# Seeking a minibinder for a bacterial ASCH domain

A tyrosine on a helix of the target, with a proline on one side and a second tyrosine on the other, is the landmark of this binding site. The target is a bacterial ASCH domain-containing protein, and the binder is a helical minibinder of 80 residues. All the structures and changes in binding described here are computed predictions, not measurements.

Target sequence: MIILPIKRKWYEMILTGEKKEEYREIKPYYKSRFKKVFYMYPHSFIPYGWDVHEVVFRNGYSKESPSFRALCSLDIKTGREEWGAEPGVEYYVLTIKEIIEGTQEGESNGAGQKAKV

Starting binder: MSFEEKKEAILEELMEKVKNKEITADKAAEILENEYKSLLEEEAGGKMSEKEIEVDVEYFVAAAYEKLMEIAKEVAAANQ

In silico complex, binder last:
């Protein structure tokens, strides 16, 4: 399972469908996390829908922080400035394919009732 | 020390090492993952599955890495 904290602005833009990509710096930490789930292979011909995996996006640092799940594909490429990428900089790019709602665990069993922020 | 106090102590020590440029944020996250996993396994006493432990560790380390990277960037920015 991959969990990525994101800032509120980007969190909201992904949920509304305005932002289609999320970015992470190319760092050993992210490489290690992504390679557990994604097929990171040069010259790979991955069929559509084959290397699409669930990512949890969280706005905060606690179990009670707002979160959602999304099906994402992973690429290494430049991103869009309007979505938070620096021009000309390559990132691990998570392309959001689908927003998933209604995960079963943690919602009612966790901290109990909750207000949103 | 309580579990929560031990958990916080591990992270605080690693944050200090990153602040002092002794280790990178990436190395700190690697160490944190290993130490927290061991701490959690010990606390659980066999009551948590391997999967449950992995999920808990991922939640904690993901949040901690953001703090570790923030410190590393602040140090780099303040560095001369």
């Amino acid at each position: 399972m991959i969990i990525l904290p994101i800032k509120r602005k980007w969190y909201e833009m992904i949920l509304t469908g305005e932002k289609k990509e999320e970015y992470r710096e190319i760092k050993p930490y992210y490489k290690s996390r992504f390679k557990k789930v994604f097929y990171m292979y040069p010259h790979s011909f991955i069929p559509y829908g084959w290397d699409v995996h669930e990512v949890v996006f969280r706005n905060g640092y606690s179990k009670e922080s707002p979160s959602f799940r999304a099906l994402c594909s992973l690429d290494i490429k430049t991103g869009r400035e309007e979505w938070g990428a620096e021009p000309g900089v390559e990132y691990y790019v998570l392309t959001i394919k689908e927003i998933i709602e209604g995960t079963q665990e943690g919602e009612s069993n966790g901290a109990g009732q909750k207000a949103k922020v | 020390m309580s579990f929560e106090e031990k958990k916080e102590a591990i992270l605080e020590e690693l944050m200090e090492k990153v602040k002092n440029k002794e280790i990178t944020a990436d190395k700190a996250a690697e160490i944190l993952e290993n130490e927290y996993k061991s701490l959690l396994e010990e606390e659980a006493g066999g009551k948590m599955s391997e999967k449950e432990i992995e999920v808990d560790v991922e939640y904690f380390v993901a949040a901690a890495y953001e703090k570790l990277m923030e410190i590393a960037k602040e140090v780099a920015a303040a560095n001369q």

That tyrosine is the target's Tyr29. At the start, the binder's second helix lies against it, while the third runs across the site from the target's Met1 to its Glu25. Each trial makes one or two swaps in the working design, meaning the best binder so far.

## 1. What happens with E58W and A62V together?

Predicted affinity falls sharply, and neither swap is kept. On the binder's third helix, Glu58 rests against the target's Ile3 and forms a salt bridge with its Arg33, while Ala62 sits against target Pro5. The variant cannot be placed reliably on the target. Tryptophan removes a charge and both swaps add bulk, so a lost salt bridge, crowding or both could be responsible.

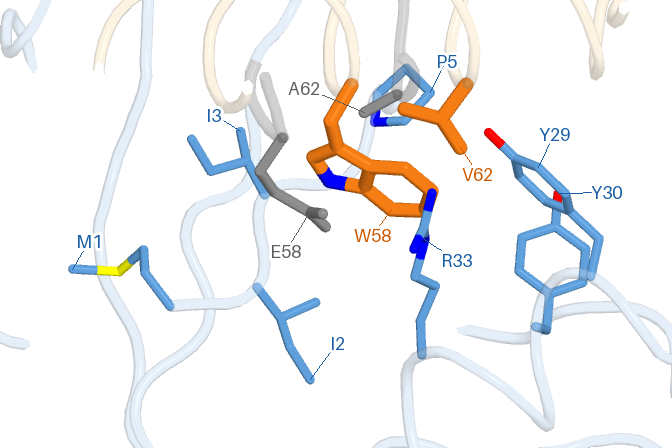
E58W and A62V near target Ile3, Pro5, Tyr29 and Arg33, with old side chains in gray, new ones in orange and target residues in blue. These views use one predicted model apiece and draw its polar contacts as dashes; a bond that most other predictions lack is treated as absent in the text.

## 2. How does D56N fare?

The predicted effect is negative, so the aspartate stays. Binder Asp56, on the third helix, forms a salt bridge with Lys63 in a target loop. With asparagine, the binder's position becomes uncertain. The two side chains have nearly the same shape, which suggests that the negative charge is what counts here.

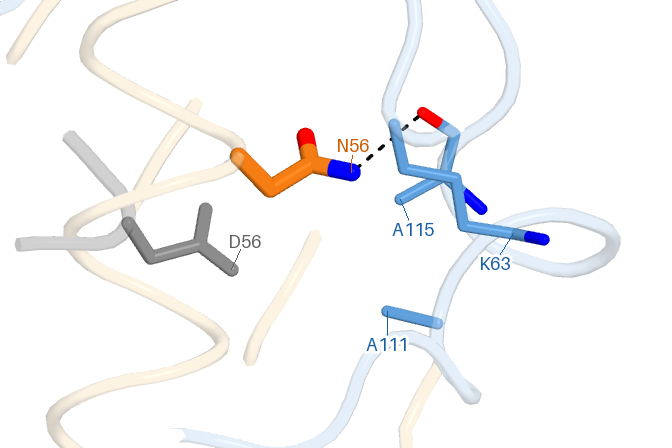
D56N with target Lys63, Ala111 and Ala115.

## 3. What does Y59T do?

Predicted affinity rises, and Y59T enters the working design. Tyr59, on the binder's third helix, lies against the target's Met1, Ile3 and Arg58, with a backbone hydrogen bond to that arginine. Threonine also hydrogen-bonds to Arg58, but leans on the target's Ser62 and Lys63 instead.

Elsewhere, binder Glu54 now touches target Met1 and hydrogen-bonds to its backbone, and binder Glu58 bonds to the backbone of target Ile3. Binder Glu66 loses its contact with target Pro5 and its hydrogen bond to target Tyr30. Removing the large ring may let the helix settle closer to the start of the target chain.

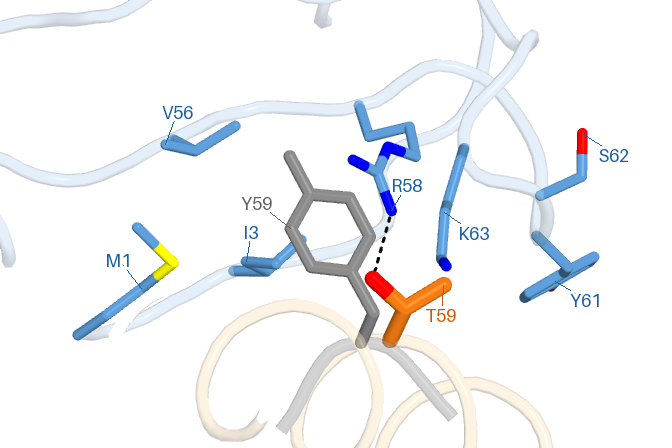
Y59T among target Met1, Ile3, Arg58, Ser62 and Lys63.

## 4. What comes of E33F?

This swap lowers predicted affinity and is dropped. Glu33, on the binder's second helix, forms salt bridges with the target's Arg33 and Lys36, whereas phenylalanine finds no lasting partner. The hydrogen bond from binder Glu58 to the backbone of target Ile3 also disappears. This positively charged patch appears to suit an acid better than a nonpolar ring.

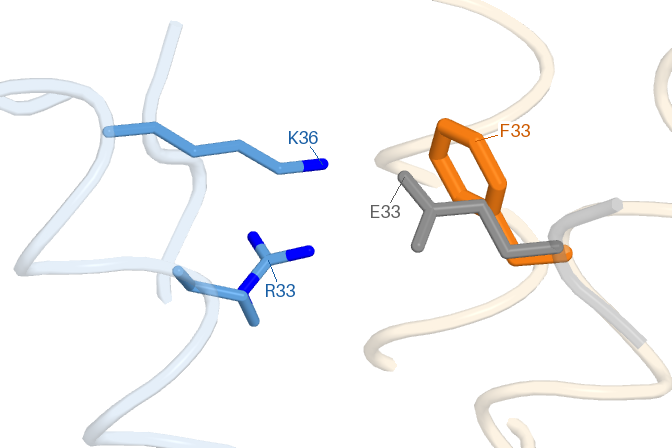
E33F beside target Arg33 and Lys36.

## 5. How does the design respond to Y65E?

The predicted effect is strongly negative, and the tyrosine remains. Binder Tyr65, on the third helix, nestles against the target's Tyr29 and Tyr30. No dependable arrangement of the complex emerges with glutamate. A flexible, charged side chain is probably a poor substitute for a broad ring against these aromatic neighbours.

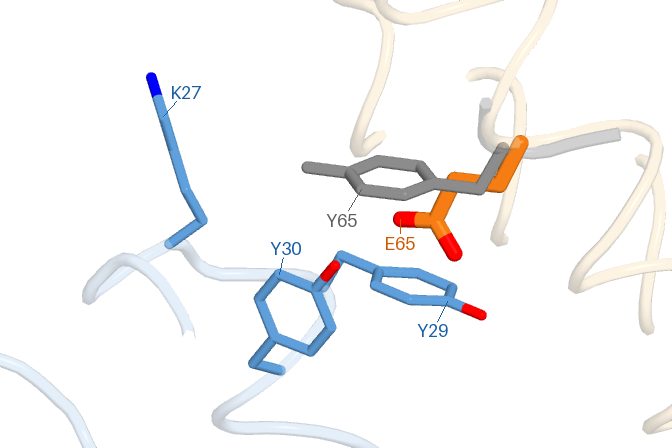
Y65E, laid onto the earlier design's pose, with target Lys27, Tyr29 and Tyr30.

## 6. What if D26E is paired with E66Q?

Predicted affinity falls steeply, and the pair is discarded. Asp26, on the binder's second helix, touches target Pro28 and Tyr29 and hydrogen-bonds to the latter's backbone. Glu66, on the third helix, lies against target Tyr61. The variant's placement is too uncertain to describe new contacts. A longer acid may misalign the backbone bond, or the charge lost at binder position 66 may matter; this trial cannot separate the two.

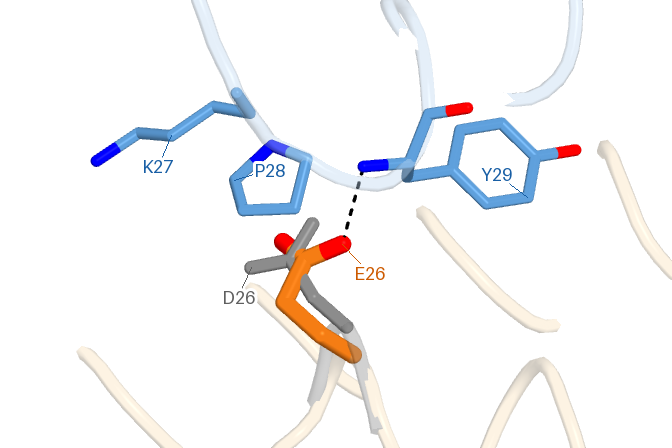
D26E next to target Lys27, Pro28 and Tyr29.

## 7. What do V55A and M69K do together?

They bring a large fall in predicted affinity, so the working design is unchanged. On the binder's third helix, Val55 contacts target Met1 and Met69 just grazes target Lys27. After the swaps, the binder has no clear seat on the target. Alanine offers less nonpolar surface, and the new lysine would put like charges near each other, but neither can be blamed alone.

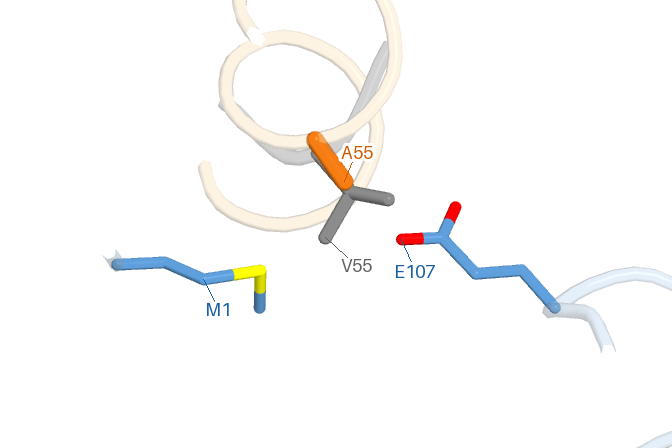
V55A with target Met1 and Glu107.

## 8. What about M69Q?

Predicted affinity holds about level, and the methionine is retained. In place of binder Met69's glancing contact with target Lys27, glutamine makes a hydrogen bond to target Glu25. Polar groups give up bonds to water when they pair with each other, which may be why this new bond brings no clear benefit.

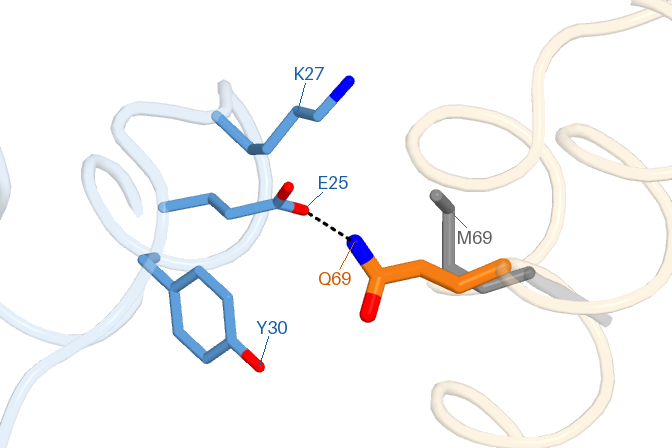
M69Q near target Glu25, Lys27 and Tyr30.

## 9. What follows from A62G?

The predicted effect is positive, and A62G joins Y59T in the working design. Binder Ala62 touches target Pro5; glycine, which lacks the methyl group, instead makes a hydrogen bond from its backbone to target Tyr29.

Along the third helix, binder Val55, Thr59 and Val61 gain contacts with target Ile3, Tyr61 and Tyr29, respectively. In exchange, the binder loses Glu33's salt bridge to target Lys36, Glu54's bond to the backbone of target Met1, and Glu66's contact with target Tyr61. Glycine usually costs a helix some stability, but here it may allow a closer fit that outweighs the cost.

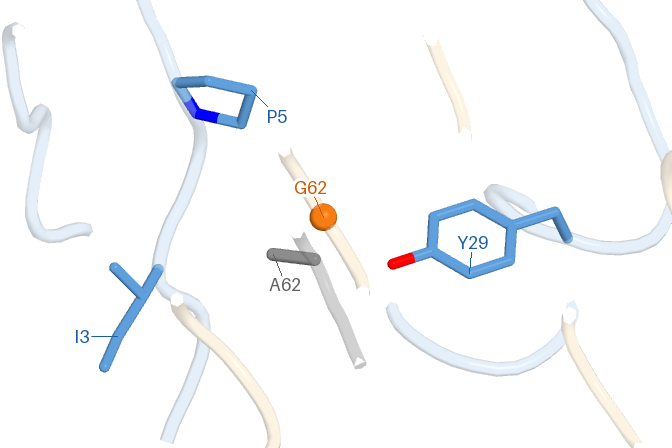
A62G with target Ile3, Pro5 and Tyr29.

## 10. How do D26N and F60M fare as a pair?

Predicted affinity falls a long way, and both swaps are set aside. Binder Asp26 touches target Pro28 and bonds to the backbone of target Tyr29, while Phe60 on the third helix only brushes target Tyr61. The variant yields no trustworthy complex. Asparagine is generally a weaker hydrogen-bond acceptor than aspartate, which offers one explanation, though losing the phenylalanine ring could also contribute.

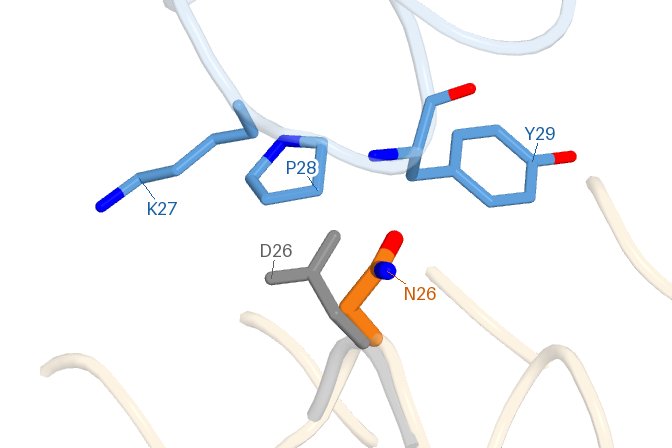
D26N, laid onto the earlier design's pose, beside target Lys27, Pro28 and Tyr29.

## 11. What is the effect of M48E?

It is predicted to be negative, so Met48 stays. This residue lies in a binder loop, where neither methionine nor glutamate keeps in touch with the target. The contacts do not explain the result.

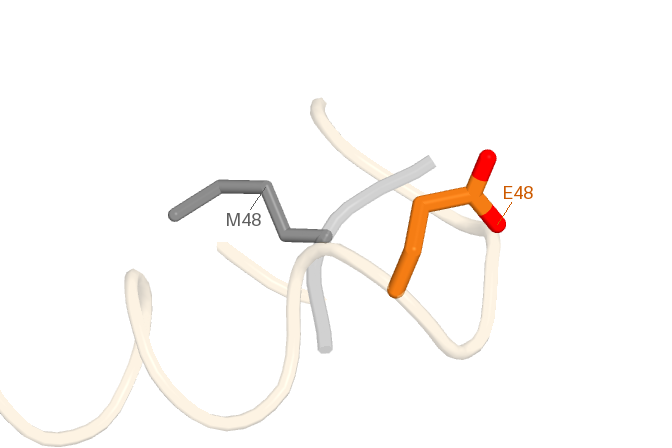
M48E, with the old binder laid onto the new pose and no target residue close enough to draw.

## 12. What happens when D26S accompanies E58D?

Predicted affinity drops heavily, and neither swap goes forward. Binder Asp26 meets target Pro28 and the backbone of target Tyr29. Binder Glu58 touches target Ile3, bonds to its backbone and forms a salt bridge with target Arg33. Where the variant sits is unresolved. Aspartate keeps glutamate's charge but may lack its reach, and serine is both shorter than aspartate and neutral, so either swap could do the damage.

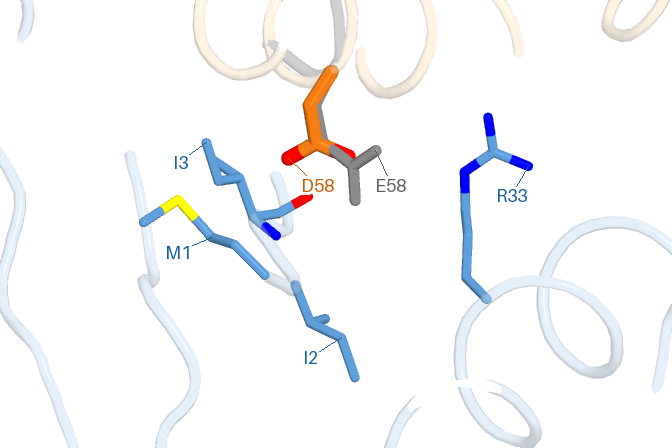
E58D, laid onto the earlier design's pose, with target Met1, Ile2, Ile3 and Arg33.

## 13. What comes of combining Y65L and K73R?

The predicted effect is large and negative, and the pair is rejected. On the third helix, binder Tyr65 lies against target Tyr29 and Tyr30, and binder Lys73 forms a salt bridge with target Glu25. No reliable contacts can be assigned to the replacements. Since arginine preserves the positive charge, the missing ring is a plausible cause, but the trial does not isolate it.

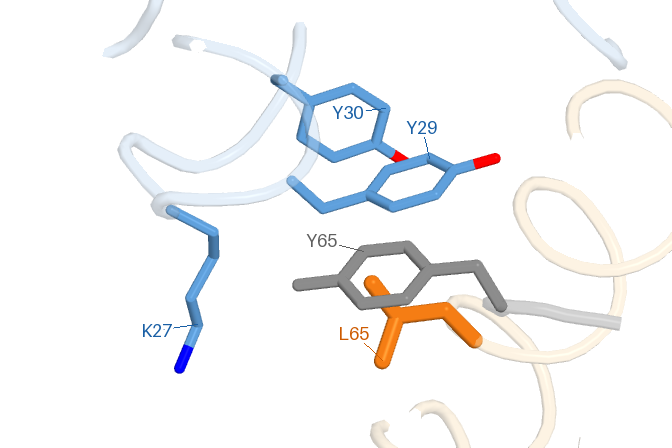
Y65L near target Lys27, Tyr29 and Tyr30.

## 14. How does the design respond to A28G and A77K?

Its predicted affinity rises, and both swaps are carried forward. Binder position 28 is on the second helix and position 77 on the third, and neither holds a lasting contact with the target before or after. Elsewhere, binder Phe60 settles against target Tyr61, and binder Glu66 gains a salt bridge with target Arg24. The benefit seems indirect, perhaps a small adjustment of the helices, and cannot be credited to either swap alone.

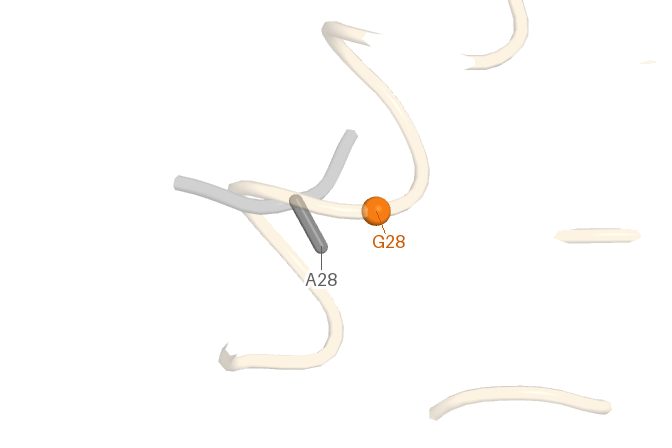
A28G, with no target residue near enough to be drawn.

## 15. What does Y65I do?

Predicted affinity falls sharply, so binder Tyr65 keeps its place against target Tyr29 and Tyr30. With isoleucine, the binder cannot be positioned with any certainty. As glutamate also fares badly alone, and leucine as part of a pair, the position seems to need more than a hydrophobic side chain, most likely a flat aromatic ring.

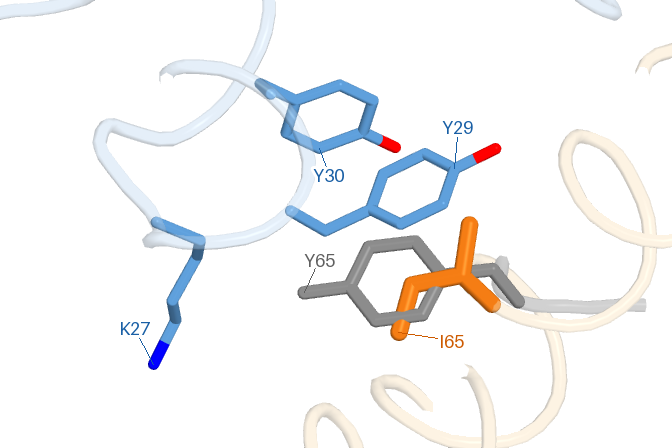
Y65I beside target Lys27, Tyr29 and Tyr30.

## 16. What about A29D?

The swap has a strongly negative predicted effect and is not kept. Ala29, on the binder's second helix, touches the target's Tyr29, and so does the aspartate. However, binder Asp26, Lys51 and Val61 lose their respective contacts with target Pro28, Met1 and Tyr29, while binder Glu70 gains a salt bridge with target Lys7. A larger, charged group against the ring probably disturbs the fit across the interface.

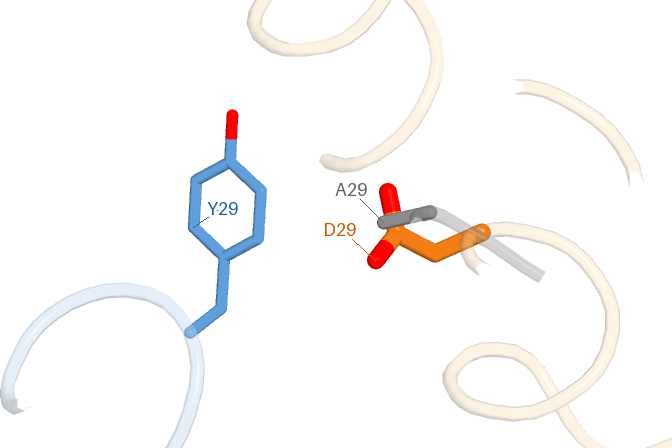
A29D with the target's Tyr29.

## 17. How does K51E fare?

Predicted affinity is essentially unchanged, and the working design keeps its lysine. Binder Lys51, early in the third helix, rests against target Met1, while glutamate makes no persistent contact. Since reversing the charge and losing the contact have so little effect, the position appears peripheral.

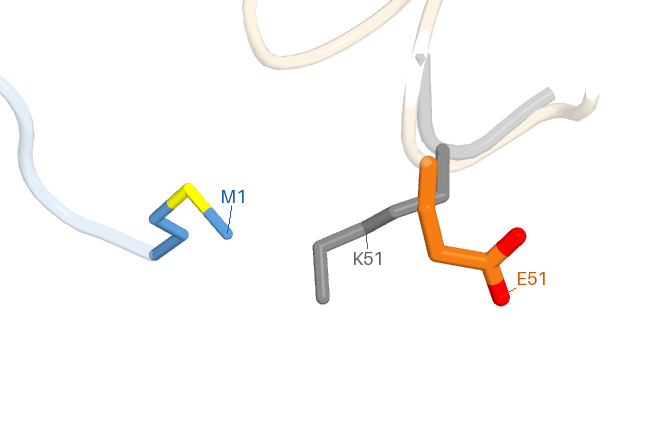
K51E with the target's Met1.

## The resulting design

The best design overall comes from trial 14 and carries A28G, Y59T, A62G and A77K. Its predicted affinity is far above that of the starting binder, and its interface is modelled with confidence.

Final binder: MSFEEKKEAILEELMEKVKNKEITADKGAEILENEYKSLLEEEAGGKMSEKEIEVDVETFVGAAYEKLMEIAKEVAKANQ

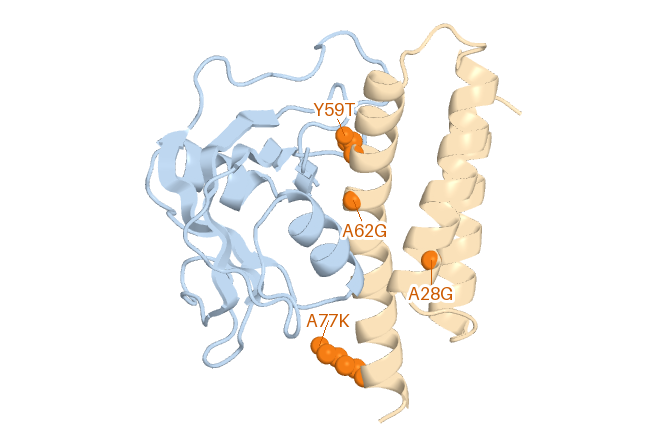
The whole final complex, with the target in pale blue, the binder in pale orange and the side chains that differ from the start as orange spheres.

## What does this target want from a binder?

The predictions favor a close fit around the target's Tyr29 and Tyr30. On the binder, that means tyrosine at position 65, a small uncharged residue such as alanine at 29, and glycine at 62, whose backbone bonds to target Tyr29. Threonine is favored over tyrosine at binder position 59, beside the target's Arg58 and the loop that follows it. In the final model, binder Val55 also covers target Met1 and Ile3, and binder Phe60 and Ala63 meet target Tyr61, though no trial tests these alone.

Around this core, the predictions favor acids facing the target's positive charges: binder Asp56 for target Lys63, and binder Glu33 for target Arg33. The binder's Glu58, Glu66 and Lys73 pair with the target's Arg33, Arg24 and Glu25, and its Asp26 sits against target Pro28. These also look worth keeping, although they are changed only in paired swaps.

The changes to avoid, as modelled, are removing the ring at binder position 65, putting an acid at 29 or in the loop at 48, and removing the charge at 33 or 56. There is some freedom at binder positions 51 and 69, where glutamate and glutamine, respectively, leave predicted affinity about the same.